Student: The target is a Roadblock/LAMTOR2 domain-containing protein from Myxococcota: MALSAAADGSELDVVLIADDYGMLVASSCTDLDLEMLAAITPIVSRGRAKATIKRNGEHRDLSVKSIKVLGETLHIAALGGQPSTRALGVMRSVTAARRILG

The starting nanobody, numbered sequentially like the target, is: EVQLVESGGGLVQPGRSLTLSCAASGFTSSMVLMGWYRQAPGKQRELVAAISRGITMYADSVKGRFTISRDNAKNSIYLQMNSLRPEDTALYYCALYEMPKTANRYIYIGYWGQGTQVTVSS

Backbone model:
């Protein structure tokens, strides 16, 4: 629910949460194959570089922010949109994650 | 055993192009990520580009200038580097992550090539 609202209001392709083992924890509604995207979030997070993902012939920017909730490392990833929109979507998703999972 | 053989590095002037190649063998997992990392002297190794299952990733600093591609028949990846700048000078490593999935996690087993030097200088 909260992740879908963040993605819809932010014009993002998807917002997702993955754990540090690459497993999907939660996502906004999407037709994307999230298994691979979730699996790569620990790599993108640790890579210290901003990533652009080419999807269906189009470039989409990915932003990943890592947080800790109850001792667990989670990676919040947002795909698409403009930089400020993506950052806002990530921040809204952090808030939602801490409220729901914490 | 996994082997990665890089080639294509060299000395070039700013604004010119190079193509890096990496041939991979010996991996057994169906879920792999192949890519290029680079390390300049005194700096941390950083992701440049990566590719898996129709997803292509680029560091923001190379977006629009570099293109990664994969030839599945040859288990090879290529990095086309256009509009090279002095800050692209680094040792470029081919990397392969096998990402087998257990019941509740992906395991990340990373392999690295020896690296190929790219130097951009006038």

All structures and binding outcomes here are computed, not measured.

The first round is S52→L in the binder's CDR2, where serine rests against target M36. What happens?

Tutor: It is expected to help greatly, and becomes the working design. Leucine still meets M36, probably offering that helical methionine more nonpolar surface. Binder D60 also gains a salt bridge to target K50.

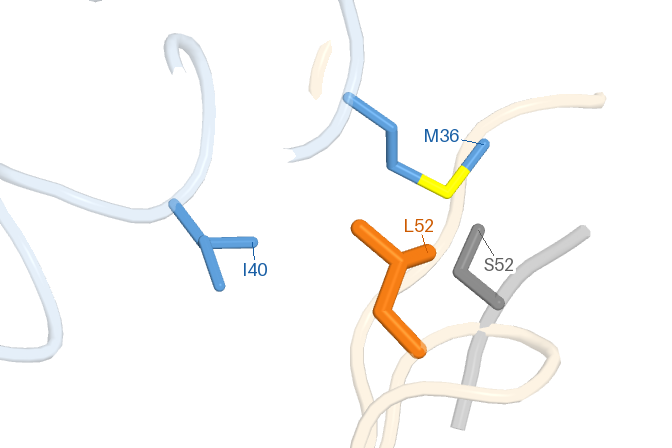
S52→L beside target M36 and I40, with the old side chain gray, the new one orange and target residues blue. Throughout, dashed lines are the polar contacts of just the one model drawn; the description keeps to bonds found in a majority of the models.

Student: Binder T56 hydrogen-bonds to the backbone of target T52, while binder M57 touches target V44 and A51. What about T56→V/M57→F?

Tutor: The pair is expected to hurt badly. No reliable pose emerges. The rigid ring may fit poorly, but this round cannot separate the two replacements.

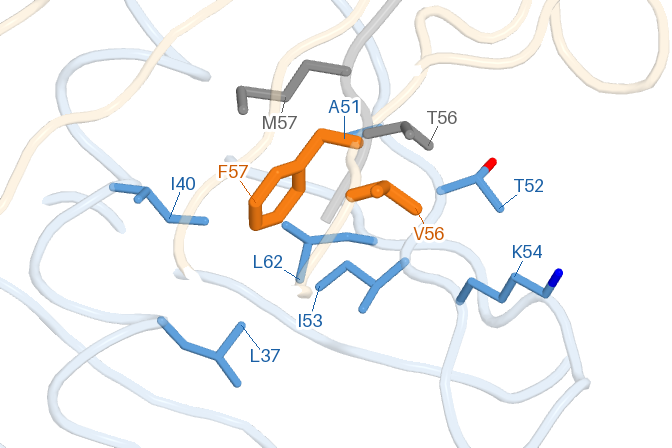
T56→V/M57→F among target residues including I40, A51 and T52.

Student: In CDR1, L33 lies against target I43. How does L33→W fare?

Tutor: Expect it to hurt severely. Tryptophan still reaches I43, but contacts with target G47, I40 and E35 are lost elsewhere, suggesting that its bulk shifts the binder.

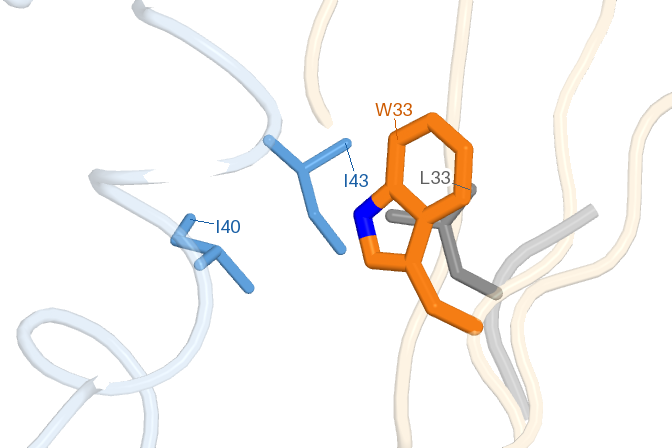
L33→W with target I40 and I43.

Student: And M57→I, replacing the methionine against target V44 and A51?

Tutor: That is expected to help, and it joins the working design. Isoleucine keeps both contacts and adds target I40, while binder D60 gains a backbone hydrogen bond to target R48. A compact, branched side chain seems to suit this nonpolar patch between helix and strand.

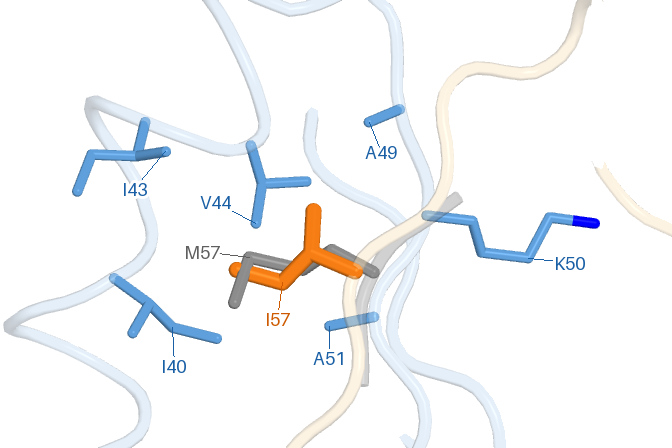
M57→I with nearby target residues including I40, V44 and A51.

Student: CDR2's R53 leans on target M36. What does R53→F do?

Tutor: It is expected to hurt. Phenylalanine keeps the contact, and binder G54 even gains a backbone hydrogen bond to target K54, so the contacts don't explain the result.

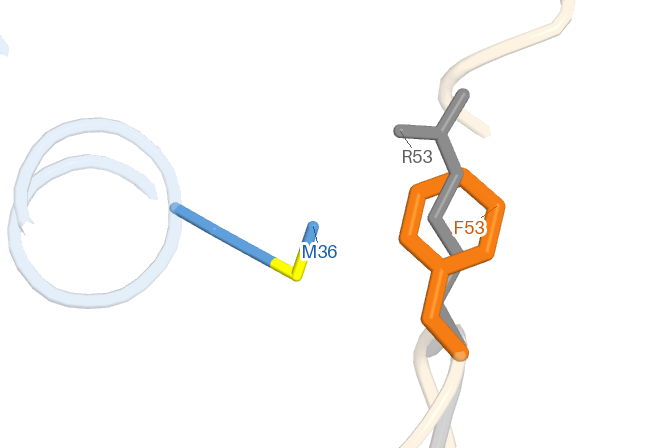
R53→F next to target M36.

Student: N104 in CDR3 only grazes target Y21 and M23. Does N104→D matter?

Tutor: Yes, this replacement is expected to hurt. Aspartate grazes the same residues, and binder D60 loses its backbone bond to target R48. A negative charge beside largely nonpolar groups may be unfavorable.

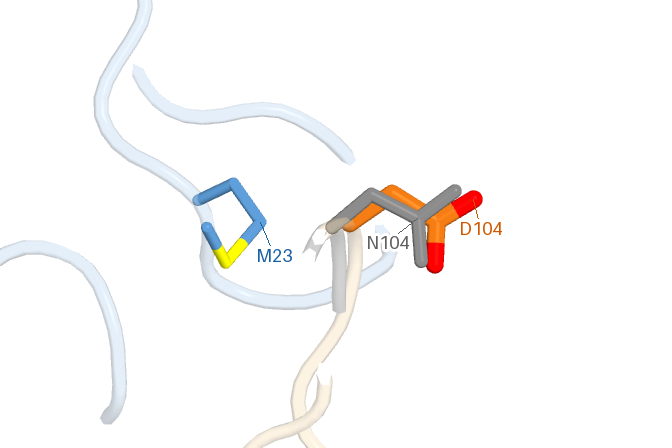
N104→D near target M23.

Student: Binder Y58 pairs backbone to backbone with target K50, and Y97 in CDR3 has no consistent partner. What comes of Y58→I/Y97→I?

Tutor: Together they are expected to help, so both enter the working design. I58 keeps the backbone bond, and I97 brushes target I43. Isoleucine's preference for strands might steady the binder, but neither replacement can be credited alone.

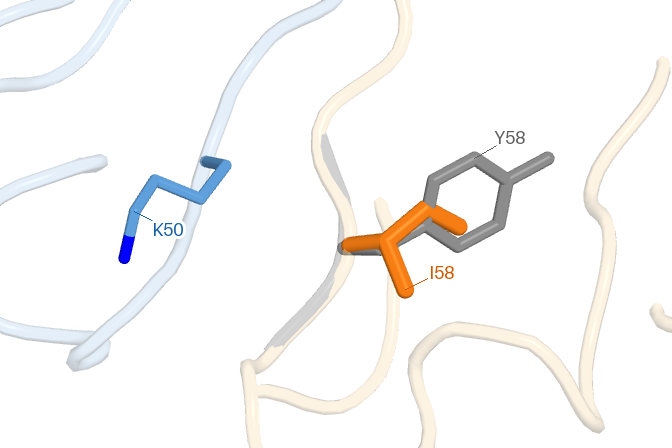
Y58→I alongside target K50.

Student: CDR3's Y108 hydrogen-bonds to the backbone of target A39 and sits against target I43. What about Y108→L?

Tutor: Leucine is expected to hurt a great deal. It only skims those residues, and contacts elsewhere rearrange. Tyrosine probably anchors the loop to this helix through its reach and its hydroxyl, both of which leucine lacks.

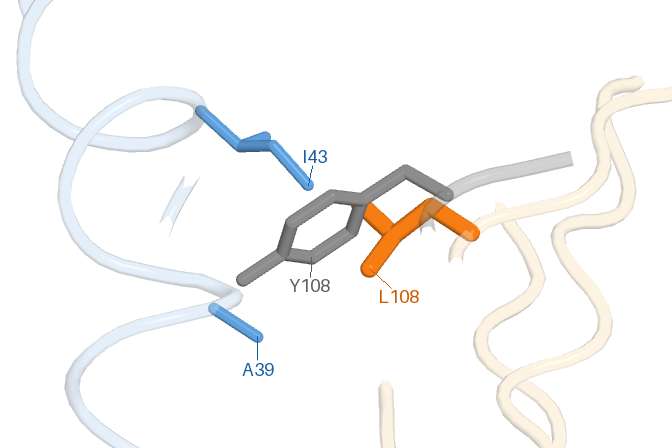
Y108→L with target A39 and I43, the old binder laid onto the new pose.

Student: Binder L52 touches target M36. Suppose the replacement is L52→W?

Tutor: Little change is expected, so leucine stays. Tryptophan reaches target M36, A39 and I40, but binder M31 leaves M36, and salt bridges to target R48 and D61 disappear. The gains and losses may cancel.

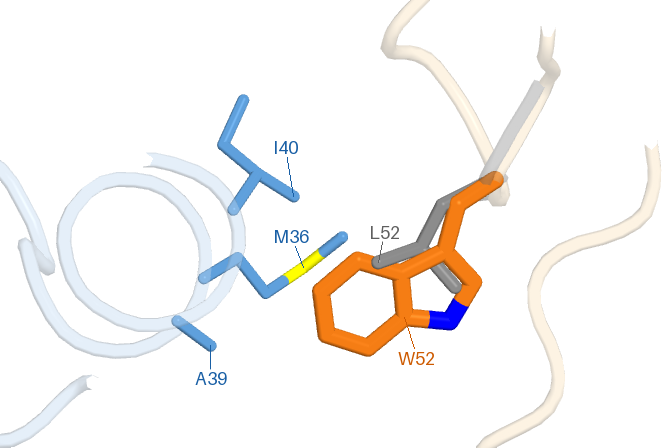
L52→W with target M36, A39 and I40.

Student: How about R53→S, shortening the arginine that lies on target M36?

Tutor: It is expected neither to help nor to hurt, and arginine remains. Serine hardly reaches M36, which suggests that this particular contact contributes little.

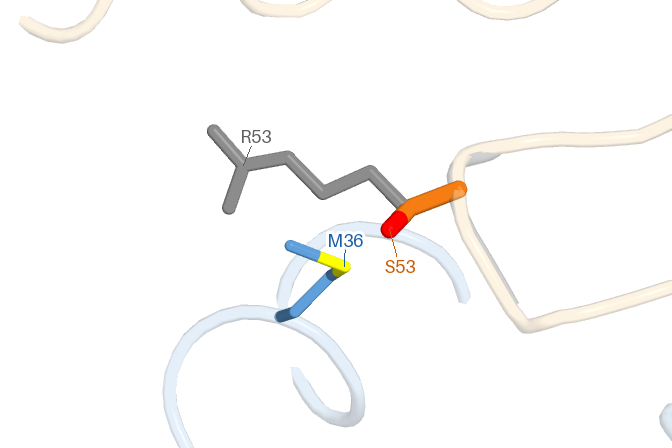
R53→S beside target M36.

Student: Binder T56 shares a backbone hydrogen bond with target T52. What follows from T56→I?

Tutor: No real difference is predicted, and threonine is kept. The bond survives, presumably because it uses main-chain atoms that either residue supplies.

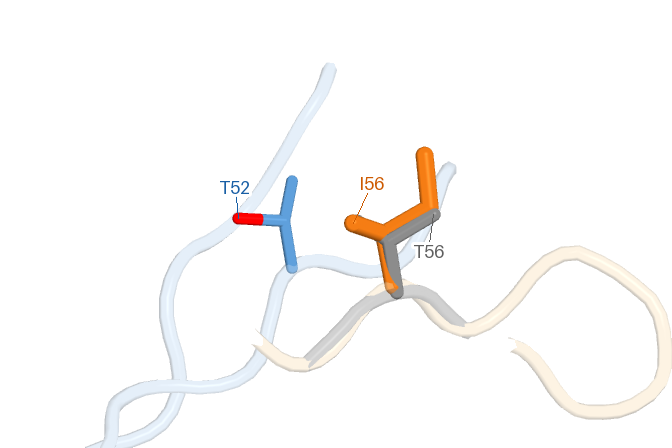
T56→I alongside target T52.

Student: Binder I57 now contacts target I40 and V44. How does I57→Y compare?

Tutor: This one is expected to hurt heavily. The binder can no longer be placed with confidence. Since the earlier variant with phenylalanine here behaves similarly, the site probably lacks room for an aromatic ring.

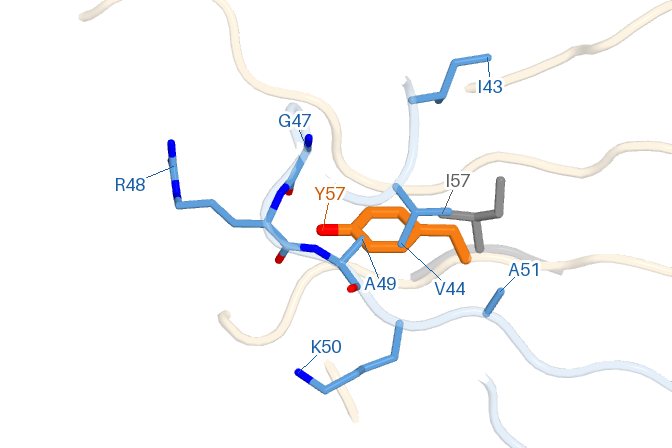
I57→Y laid onto the earlier design's pose, near target residues including I43, V44 and A49.

Student: G110 in CDR3 makes no lasting contact with the target. And G110→D?

Tutor: Predicted binding stays about level, and the working design keeps glycine. Aspartate finds no steady partner either, so it likely lies outside the interface.

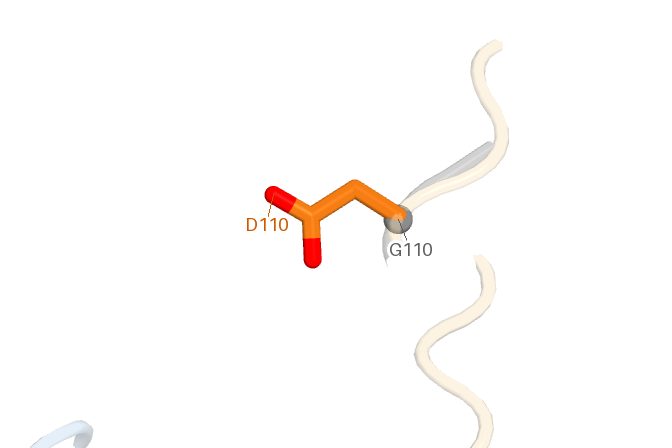
G110→D, with no target residue close enough to draw.

Student: Binder Y106 forms a backbone bond with target Y21 and nestles against target G22, M23, E35 and A39. What does Y106→F bring?

Tutor: The expected effect is neutral, so tyrosine stays. Phenylalanine preserves all those contacts, implying that the hydroxyl is dispensable here.

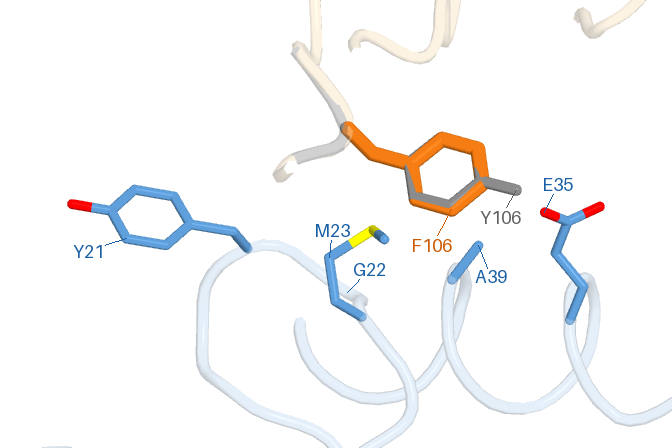
Y106→F amid target Y21, G22, M23, E35 and A39.

Student: Binder A59 lightly touches target G47, R48 and A49. What if it changes along with that same tyrosine, in A59→F/Y106→A?

Tutor: The combination is expected to hurt sharply. F59 rests on target R48, but A106 retains only a faint touch on target Y21, and binder K101 loses its packing against target M23 and E35. Removing the ring at 106 is a plausible cause, though F59 may contribute.

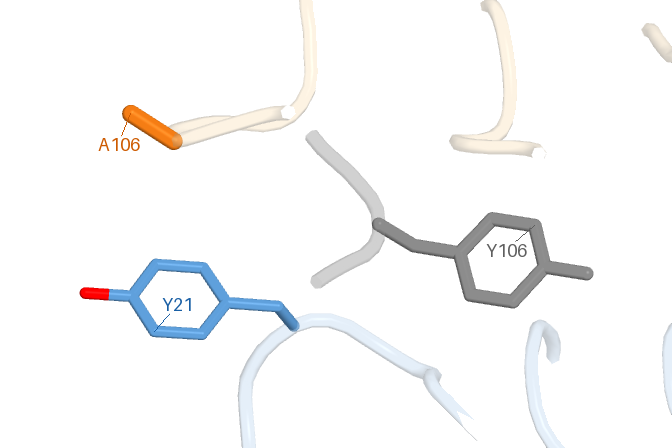
Y106→A near target Y21, the old binder laid onto the new pose.

Student: Binder T56 pairs with the backbone of target T52, and binder Y108 engages target A39 and I43. How does T56→N/Y108→L do?

Tutor: Against the working design, it is expected to hurt. N56 keeps the backbone bond, while L108 just brushes A39, so losing the tyrosine is the likely cost. The setback is smaller than with Y108→L alone, hinting that asparagine compensates in part, though the contacts don't show how.

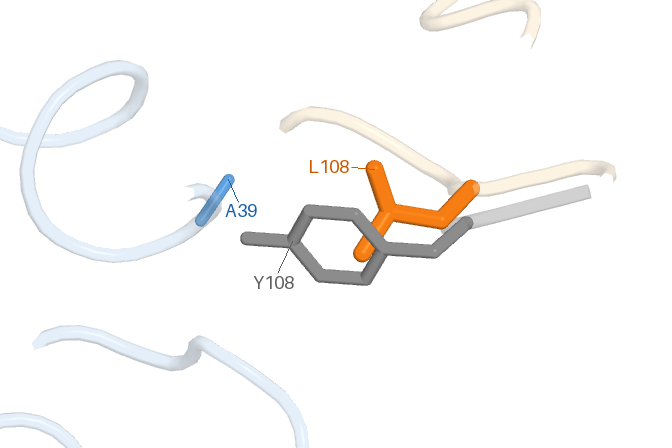
Y108→L near target A39, the old binder laid onto the new pose.

Student: Which design ranks highest overall?

Tutor: The one carrying S52→L/M57→I/Y58→I/Y97→I. Its interface is confidently modelled, and it is predicted to bind far better than the start: EVQLVESGGGLVQPGRSLTLSCAASGFTSSMVLMGWYRQAPGKQRELVAAILRGITIIADSVKGRFTISRDNAKNSIYLQMNSLRPEDTALYYCALIEMPKTANRYIYIGYWGQGTQVTVSS

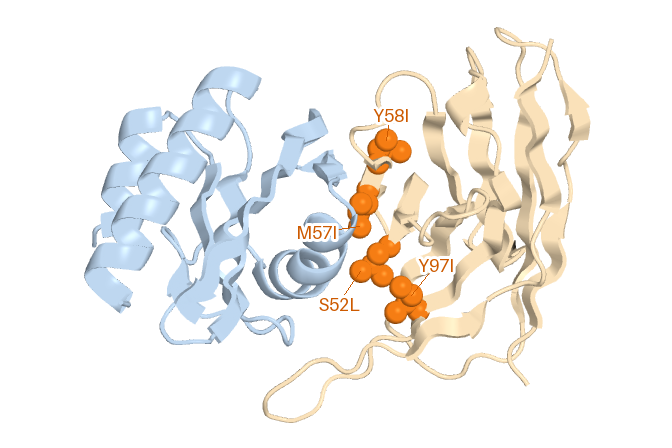
The whole final complex, with the target pale blue, the binder pale orange and side chains that differ from the start as orange spheres.

Student: So what does this target want from a binder?

Tutor: The predictions favor nonpolar side chains fitted to the target helix bearing M36, A39, I40, I43 and V44. In CDR2, that means leucine or tryptophan at 52 and isoleucine at 57, with I55 packing alongside. Binder positions 56, 58 and 60 pair through their backbones with target T52, K50 and R48, and binder E46, D60, K63 and K101 add salt bridges.

In CDR3, they favor an aromatic ring at 106, with or without a hydroxyl, and tyrosine at 108. Isoleucines at binder 58 and 97 are favored as a pair, while serine at 53, isoleucine at 56 and aspartate at 110 are tolerated.

They argue against giving the binder an aromatic ring at 57, tryptophan at 33, phenylalanine at 53, aspartate at 104, leucine at 108, or the combination A59→F/Y106→A.